# Fitting a nanobody to a winged helix-turn-helix protein

How do you grip a greasy patch that is bordered by charges? That is the problem posed by our target, a winged helix-turn-helix domain-containing protein from Streptomyces. Its helices offer nonpolar side chains to pack against, but acids, arginines and backbone groups lie close by, and these are costly to strip of water without offering a partner in return.

Here is the target: MSSYPLVGDGIDPVVLSRTLSLPHPQMRVVAFYLTARKDPEFDYGVVMTGQEIAEAIDMNRTTFSKQLPVLTKAGWLRVAQRHGNVTYYGLGPVAEPERSNVVPLRRTA

And here is our starting binder, a nanobody of 115 residues: QLQLVESGGGLVQAGGSMRLSCAASRNIKNLAVGWHRQAPGKQRELVAKIVGSHTRYADSVKGRFTISRDNTKNTVYLQMNSLKVEDTAVYYCAAFNFSVLQLYWGQGTQVTVSS

Modelled complex:
């Protein structure tokens, strides 16, 4: 795993290697989110539509959409923002060890 | 299994333009592809990336650099306009394969911007 140089944004090679335990469609989706730019103005979500992401990784749109709730429940993804019919996702606590290892004193009321 | 070969680098005067090319040995359609650079004594940094139709640029190059690709030629381009001395670096082509979690690098091409 030390032979996996990061692709911008400082992707942790240990986190990337953990995706190998996922079913292949889920691994591909998480790998995309690990490499994509996270937008601070969208709560570090990836500002791309599901259609755009599915096309980028050559995945059937329906197959792609089925992965999102499973990955969100498992903590790999999180909903970053919702705007009408569009949902932007970011990395969840399983995928961001620095963020998942930090317990906020009080982030929510 | 994926080889990346950069070309087009060289010496250019400040304010000038240069186009880099990166030839890939295999289809790049479903890869994250991009350009990074490393100036002497500095860390390698992302310059531009394209994933699907979505492009992204380092703040220092926005409006001056344009990434594009031609999937039928397996080639990635970086058009660099309004070059500054600060753009002097070795430029590396990179590609990431989501299906095998593999990152590939070219050997780099030197870009030198003189005043």
């Amino acid at each position: 795993m030390s032979s996996y140089p990061l692709v911008g944004d400082g992707i942790d090679p240990v986190v990337l290697s953990r995706t190998l335990s996922l079913p292949h469609p889920q691994m591909r989706v998480v790998a995309f989110y690990l490499t994509a730019r996270k937008d601070p103005e969208f709560d570090y979500g990836v500002v791309m539509t599901g259609q755009e992401i599915a096309e980028a990784i050559d995945m059937n749109r329906t197959t792609f959409s089925k992965q999102l709730p499973v990955l969100t429940k498992a903590g790999w993804l999180r909903v970053a923002q919702r705007h009408g019919n569009v949902t932007y996702y970011g990395l969840g606590p399983v995928a961001e060890p620095e963020r998942s290892n930090v317990v906020p004193l009080r982030r929510t009321a | 299994q994926l080889q990346l070969v950069e070309s087009g680098g060289g010496l250019v005067q400040a304010g000038g333009s240069m186009r880099l090319s990166c030839a890939a040995s295999r289809n790049i359609k479903n890869l994250a592809v991009g350009w990074h650079r490393q100036a002497p004594g500095k860390q390698r940094e992302l310059v531009a990336k394209i994933v699907g139709s979505h492009t992204r640029y380092a703040d220092s190059v926005k409006g001056r650099f344009t990434i594009s690709r031609d999937n039928t030629k397996n080639t990635v381009y970086l058009q660099m306009n309004s070059l500054k001395v600060e753009d002097t670096a070795v430029y590396y082509c990179a590609a990431f394969n989501f299906s095998v979690l593999q990152l590939y690098w070219g050997q780099g091409t030197q870009v030198t911007v003189s005043s």

Every structure and outcome we discuss is a computed prediction, untested by experiment. Numbering runs sequentially along each chain and follows no antibody scheme. Substitutions are always in the binder, and each design is built from the best design so far and compared with it.

## 1. H54Y

We begin in the binder's CDR2 loop, where H54 rests against target M48, and we substitute tyrosine. The predicted interaction loses strength against the starting design. Tyrosine keeps that contact and also reaches target R37, but binder L101 leaves target L20. Perhaps the larger ring disturbs how the binder sits.

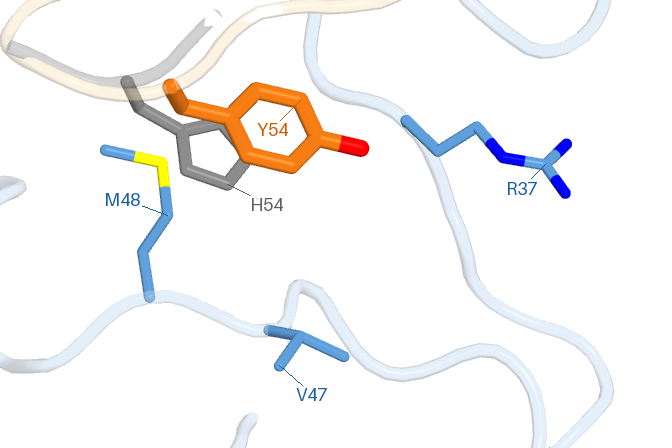
H54Y near target R37, V47 and M48, with the old side chain gray, the new one orange and target residues blue. In every panel, a dashed line is a polar contact in that particular model; the discussion ignores those that don't recur across predictions.

## 2. F98V+L101I

Now to CDR3. F98 lies against target A31, F32, T35 and I57, and L101 against target L16, L20 and M27. With F98V+L101I in place, predicted binding falls sharply. No reliable pose emerges. Valine probably cannot fill the ring's space, although this pair alone cannot assign the blame.

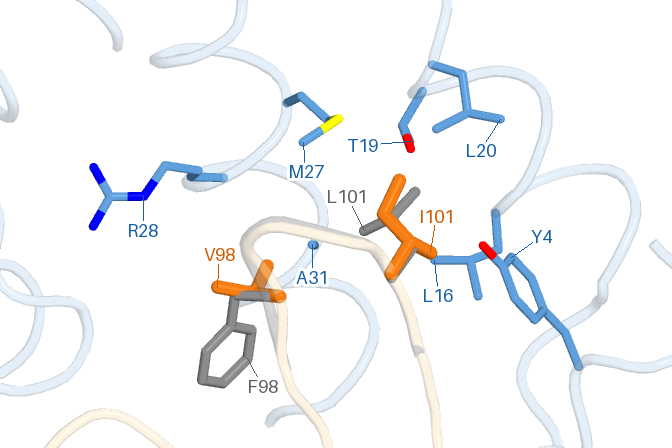
F98V+L101I laid onto the earlier design's pose, among target residues including L16, L20, M27 and A31.

## 3. K29M

In CDR1, K29 only grazes target A56, and methionine removes its charge. Predicted affinity goes down. The new side chain just brushes target E55 and A56. Elsewhere, some contacts form, but binder F98 loses target T35 and binder L101 loses target L16. The local contacts do not explain this result.

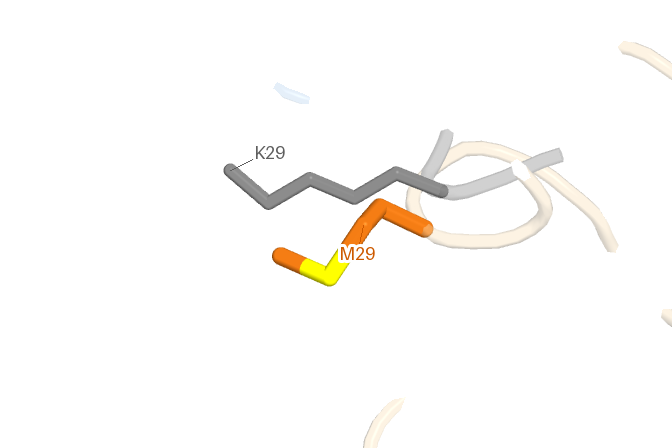
K29M, with no target residue close enough to be drawn.

## 4. H54F

Suppose we replace H54, beside target M48, with phenylalanine, a ring without polar atoms. As modelled, the nanobody plausibly binds worse. Its placement is uncertain, so we can only suspect that histidine's smaller size or its hydrogen-bonding nitrogens matter here.

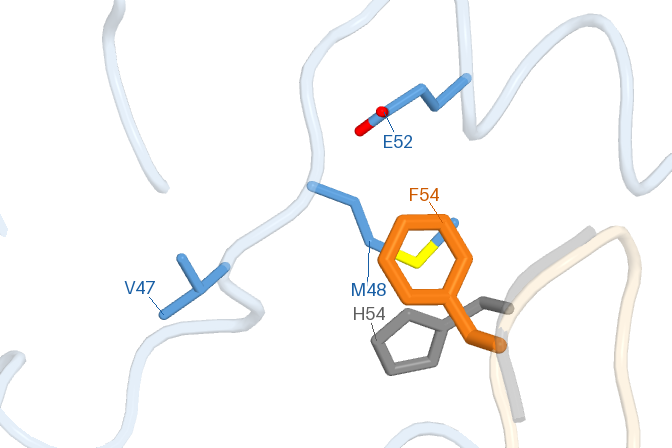
H54F beside target V47, M48 and E52.

## 5. N30K+G52R

This design adds positive charge at N30 in CDR1, which contacts target D58, and at G52 in CDR2, which skims target A56. In silico, N30K+G52R should lower affinity.

The lysine does form a salt bridge with target D58, and the arginine meets target A56 and hydrogen-bonds to the backbone of target E55. But the binder shifts, pulling its V51 off target F32 and its F96 off target T35. The new polar contacts may not repay that lost packing.

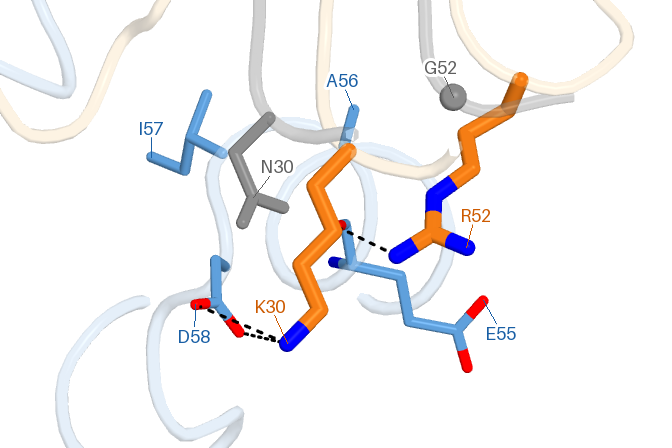
N30K+G52R with target E55, A56, I57 and D58.

## 6. L101I

Here we take L101I alone, moving the branch in a side chain that touches target L16, L20 and M27. Afterwards, the binder is predicted to hold on about as tightly as the best design so far. Isoleucine retains target L16 and M27, which seems sufficient. That points to F98V as the likely main problem in design 2. We keep leucine.

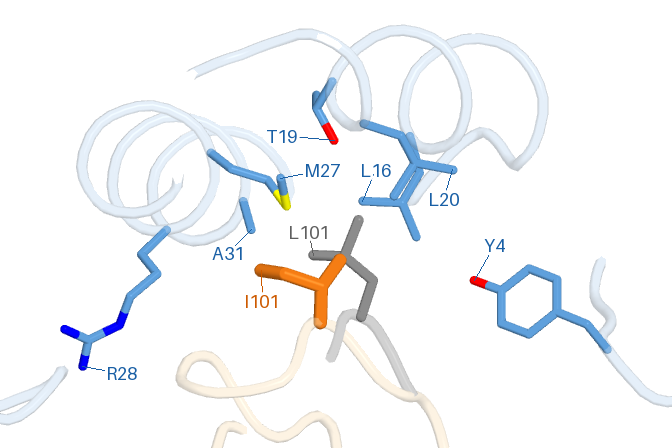
L101I among target residues including L16, L20 and M27.

## 7. S99Y+L103D

In CDR3, S99 hydrogen-bonds to target R28 and, through its backbone, to target H24, while L103 leans on target P5. The interaction predicted for S99Y+L103D loses a great deal of strength, and the binder has no dependable placement. Tyrosine may crowd a small polar site, aspartate may put charge where nonpolar contact is preferred, or both.

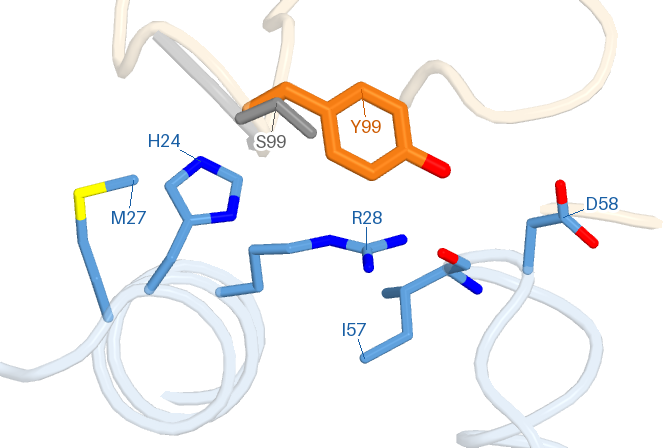
S99Y laid onto the earlier design's pose, near target H24, M27, R28, I57 and D58.

## 8. F96L+L101I

F96, also in CDR3, contacts target L16 and T35, and L101 contacts target L16, L20 and M27. With F96L+L101I in place, computed binding falls. We have no trustworthy pose to inspect. Since L101I alone is tolerated, suspicion rests on the loss of the broad aromatic face at position 96.

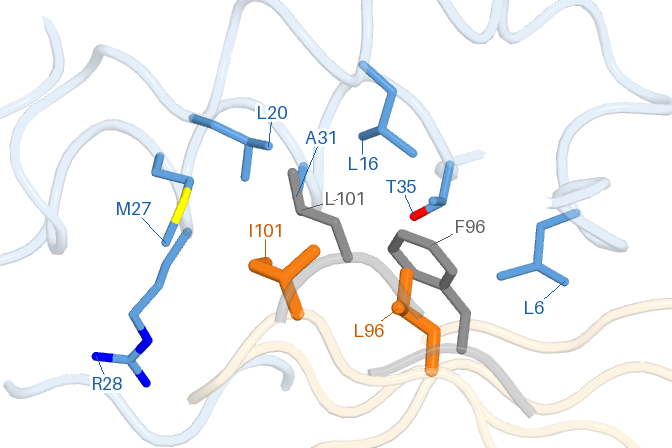
F96L+L101I with target residues including L16, M27, A31 and T35.

## 9. H54R

What about arginine, long and positively charged, where H54 meets target M48? The affinity prediction points down, and the pose is unresolved. Tyrosine, phenylalanine and arginine differ in chemistry but are all larger than histidine, so a poor fit could account for all three.

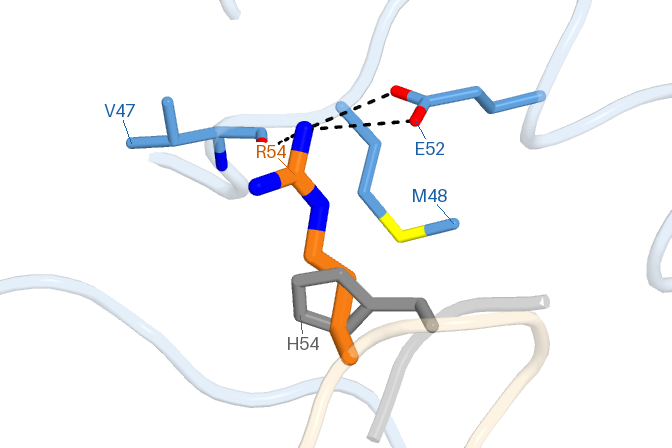
H54R alongside target V47, M48 and E52.

## 10. V100L

V100 sits in CDR3 without any lasting target contact, and leucine makes it one carbon larger. By prediction, this design plausibly binds about the same. Leucine finds no steady partner either, which probably explains the indifference, although binder L46 now touches target D9. The starting design remains our reference.

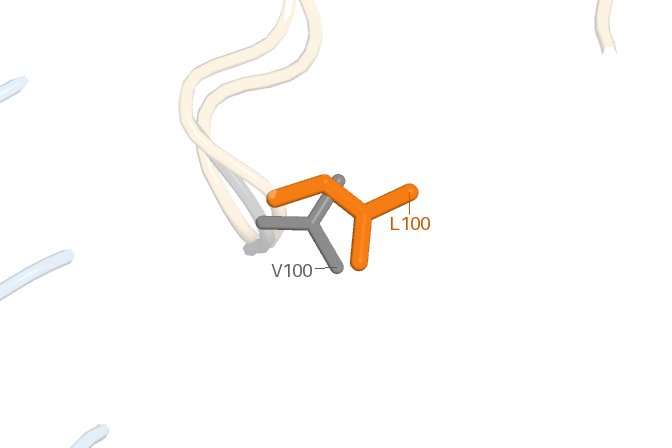
V100L, with no target residue near enough to show.

## 11. R56D+F98Y

R56, in CDR2, forms a salt bridge with target D9 but also lies against target R37, a like charge. F98 sits on target A31, F32, T35 and I57. We reverse the first residue's charge and give the second a hydroxyl. In silico, R56D+F98Y should raise affinity greatly, and we carry both forward.

The aspartate rests against target R37, and both the repulsion and the old salt bridge are gone. Tyrosine preserves the ring's packing, adds a hydrogen bond to target T35, and bonds through its backbone to target R28. The pose shifts too: binder F96 gains target I11 and A31 while losing T35, and binder L101 trades target L16 and L20 for R28. Relieving repulsion and anchoring the ring are both reasonable explanations, and we cannot separate them.

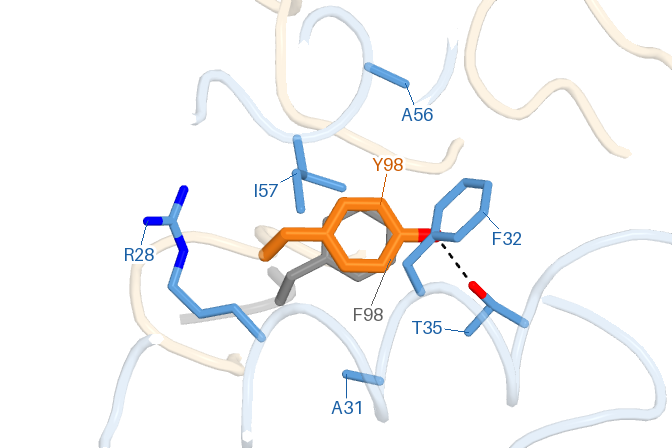
F98Y among target R28, A31, F32, T35, A56 and I57.

## 12. A94F

At the base of CDR3, A94 scarcely reaches target V7, and we substitute the much larger phenylalanine. After A94F, the binder is expected to hold on more tightly than the best design so far, so this substitution stays.

The ring itself makes no consistent target contact. Instead, binder V51 gains target T35, binder H54 gains target R37, and binder N30 gives up target I57 while hydrogen-bonding to the backbone of target E55. The effect may be indirect, with the ring supporting the binder's loops.

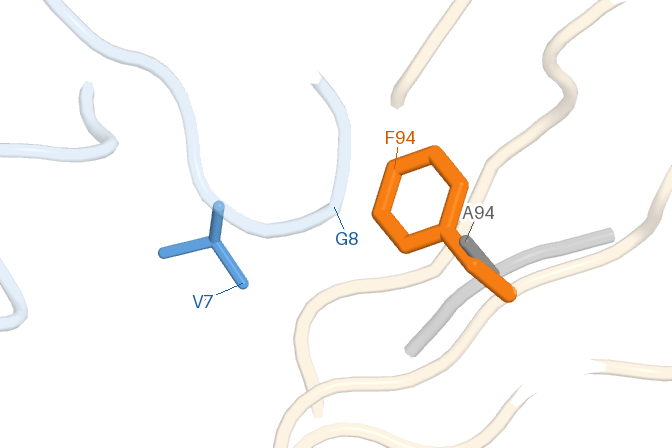
A94F near target V7 and G8.

## 13. D56S

Binder D56 now lies against target R37, and serine takes away its charge. The modelled interaction keeps about the strength of the best design so far. Serine hardly touches that arginine, so a negative charge appears unnecessary. If position 56 contributes to the gain in design 11, removing arginine is probably what counts. We retain aspartate.

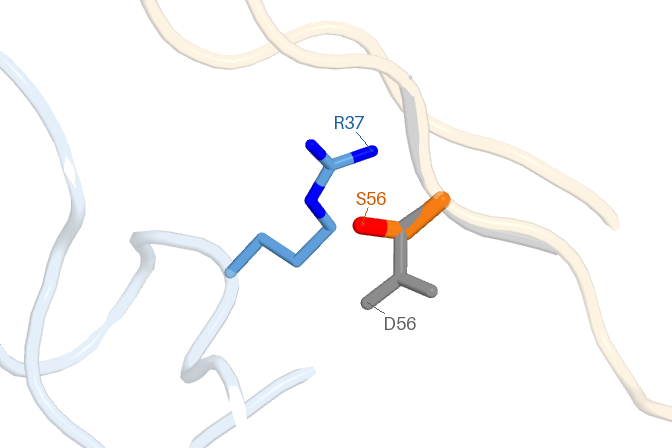
D56S beside target R37.

## 14. G52E

Binder G52 lightly brushes target F32, M48 and A56, and glutamate adds both bulk and charge. With G52E in place, predicted binding falls steeply, leaving no convincing pose. Nearby target E52 and E55 could repel the acid. But the design with arginine here also ranks lower, so limited room or a need for glycine's flexibility may be the broader reason.

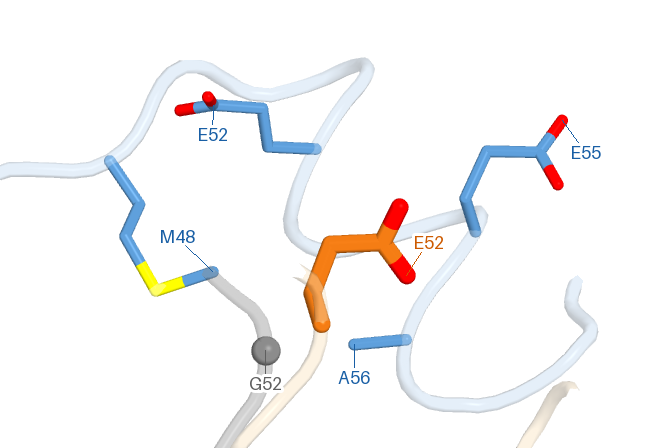
G52E with target M48, E52, E55 and A56.

## 15. Y98T+L101F

Binder Y98 covers target A31, F32, T35 and I57, with hydrogen bonds to target T35 and R28, while L101 touches target M27 and R28. We remove the ring at 98 and add one at 101. Computed affinity goes far down, and no pose is credible. Threonine has a hydroxyl but presumably lacks tyrosine's reach, and phenylalanine may add crowding of its own.

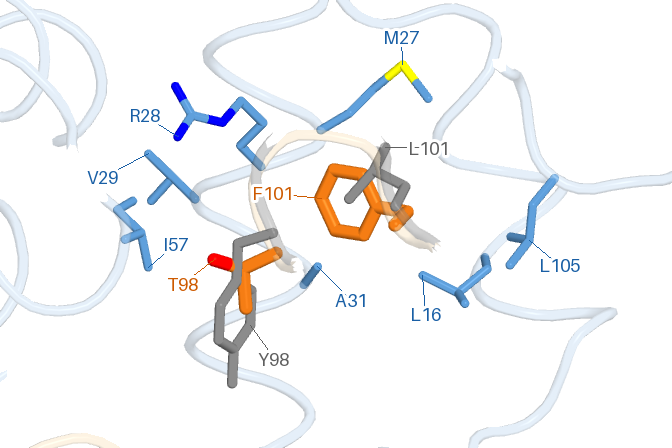
Y98T+L101F laid onto the earlier design's pose, with target residues including M27, R28, A31 and I57.

## 16. N30Y+S99A

Binder N30 contacts target D58 and hydrogen-bonds to the backbone of target E55, and S99 bonds to target H24 and R28. With N30Y+S99A in place, the modelled nanobody plausibly binds worse.

Tyrosine still touches target D58, and alanine keeps the backbone bond to target H24, but the bonds to target E55 and R28 disappear. The pose moves, and CDR2 loses contacts with target R37 and V47. Either small polar residue may be helping to align the binder.

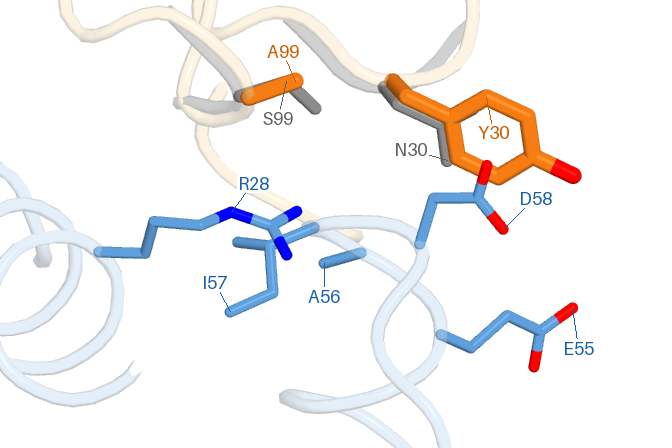
N30Y+S99A near target R28, E55, A56, I57 and D58.

## 17. Y98V+L103F

We put valine in place of Y98, which lies over the target patch around A31 and F32, and phenylalanine in place of L103, which now rests on target G8. In silico, the pair should lower affinity severely. Without a reliable pose we cannot judge L103F, but losing tyrosine's packing and hydroxyl is a likely contributor.

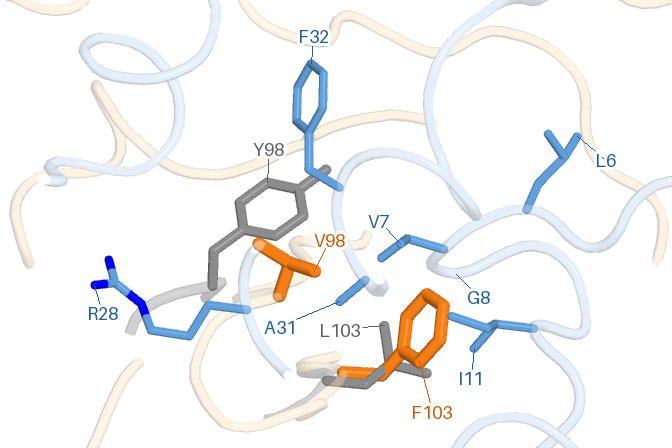
Y98V+L103F laid onto the earlier design's pose, with target residues including G8, R28, A31 and F32.

## 18. V51A+Y98V

This design shortens V51, which contacts target F32, T35 and A36, together with Y98, which shares target F32 and T35. After V51A+Y98V, the binder is predicted to hold on much more loosely than the best design so far. Its position is unclear. Both substitutions take material from the same patch, which plausibly leaves it poorly covered.

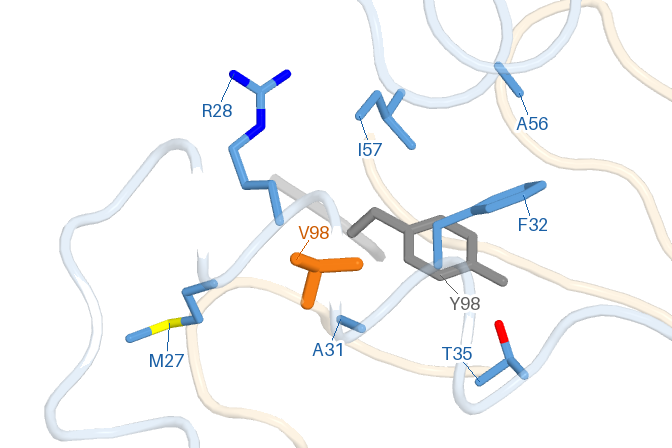
Y98V among target residues including A31, F32, T35 and I57.

## 19. H54Y

We revisit H54Y in a changed setting: the histidine now touches target R37, V47 and M48, and hydrogen-bonds to the backbone of that valine. The predicted interaction loses strength against the best design so far. Tyrosine keeps the hydrogen bond but no longer packs against target V47, and binder T55 loses its backbone bond to target R37. Again, the larger ring seems to fit less well.

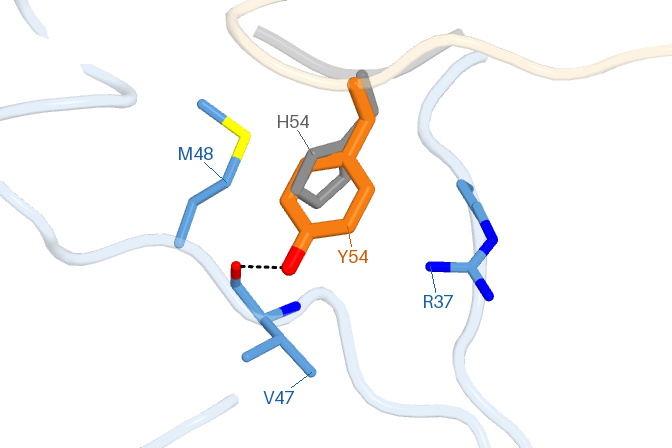
H54Y with target R37, V47 and M48.

## What this target wants

The best design overall is design 12, carrying R56D+A94F+F98Y. It is predicted to bind far better than the start, with a confidently modelled interface.

Here is its sequence: QLQLVESGGGLVQAGGSMRLSCAASRNIKNLAVGWHRQAPGKQRELVAKIVGSHTDYADSVKGRFTISRDNTKNTVYLQMNSLKVEDTAVYYCFAFNYSVLQLYWGQGTQVTVSS

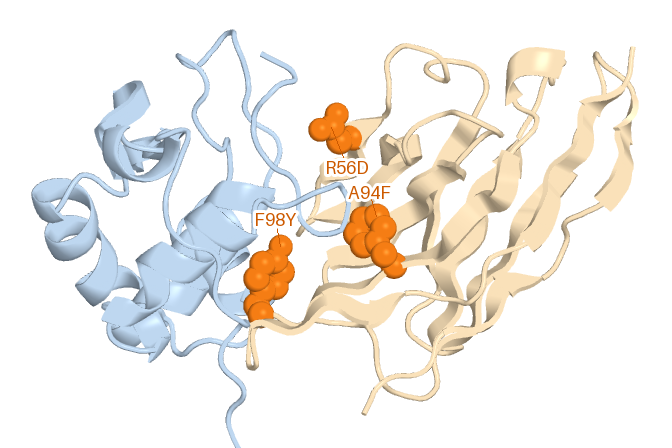
The whole final complex, with the target pale blue, the binder pale orange and side chains that differ from the start as orange spheres.

The predictions favor an aromatic ring at binder position 98, covering target A31, F32, T35 and I57, with tyrosine also supplying a hydrogen bond. Every design with a small residue there fares far worse, though each carries a second substitution. Around it, they favor nonpolar packing from binder V51, F96 and L101, with isoleucine tolerated at 101 in the starting design. Phenylalanine at 94 seems to help indirectly.

At the edges, they favor compact residues: glycine at binder position 52, histidine at 54, aspartate or serine at 56, and hydrogen-bonding N30 and S99. The framework takes part as well, with binder H36, L46 and W105 meeting the target loop at G8 and D9.

So the predictions advise against shrinking the central rings, enlarging positions 52 and 54 or swapping binder K29 for methionine, and probably against placing a positive charge beside target R37. Above all, they favor polar contacts that leave the packing around target F32 and T35 intact.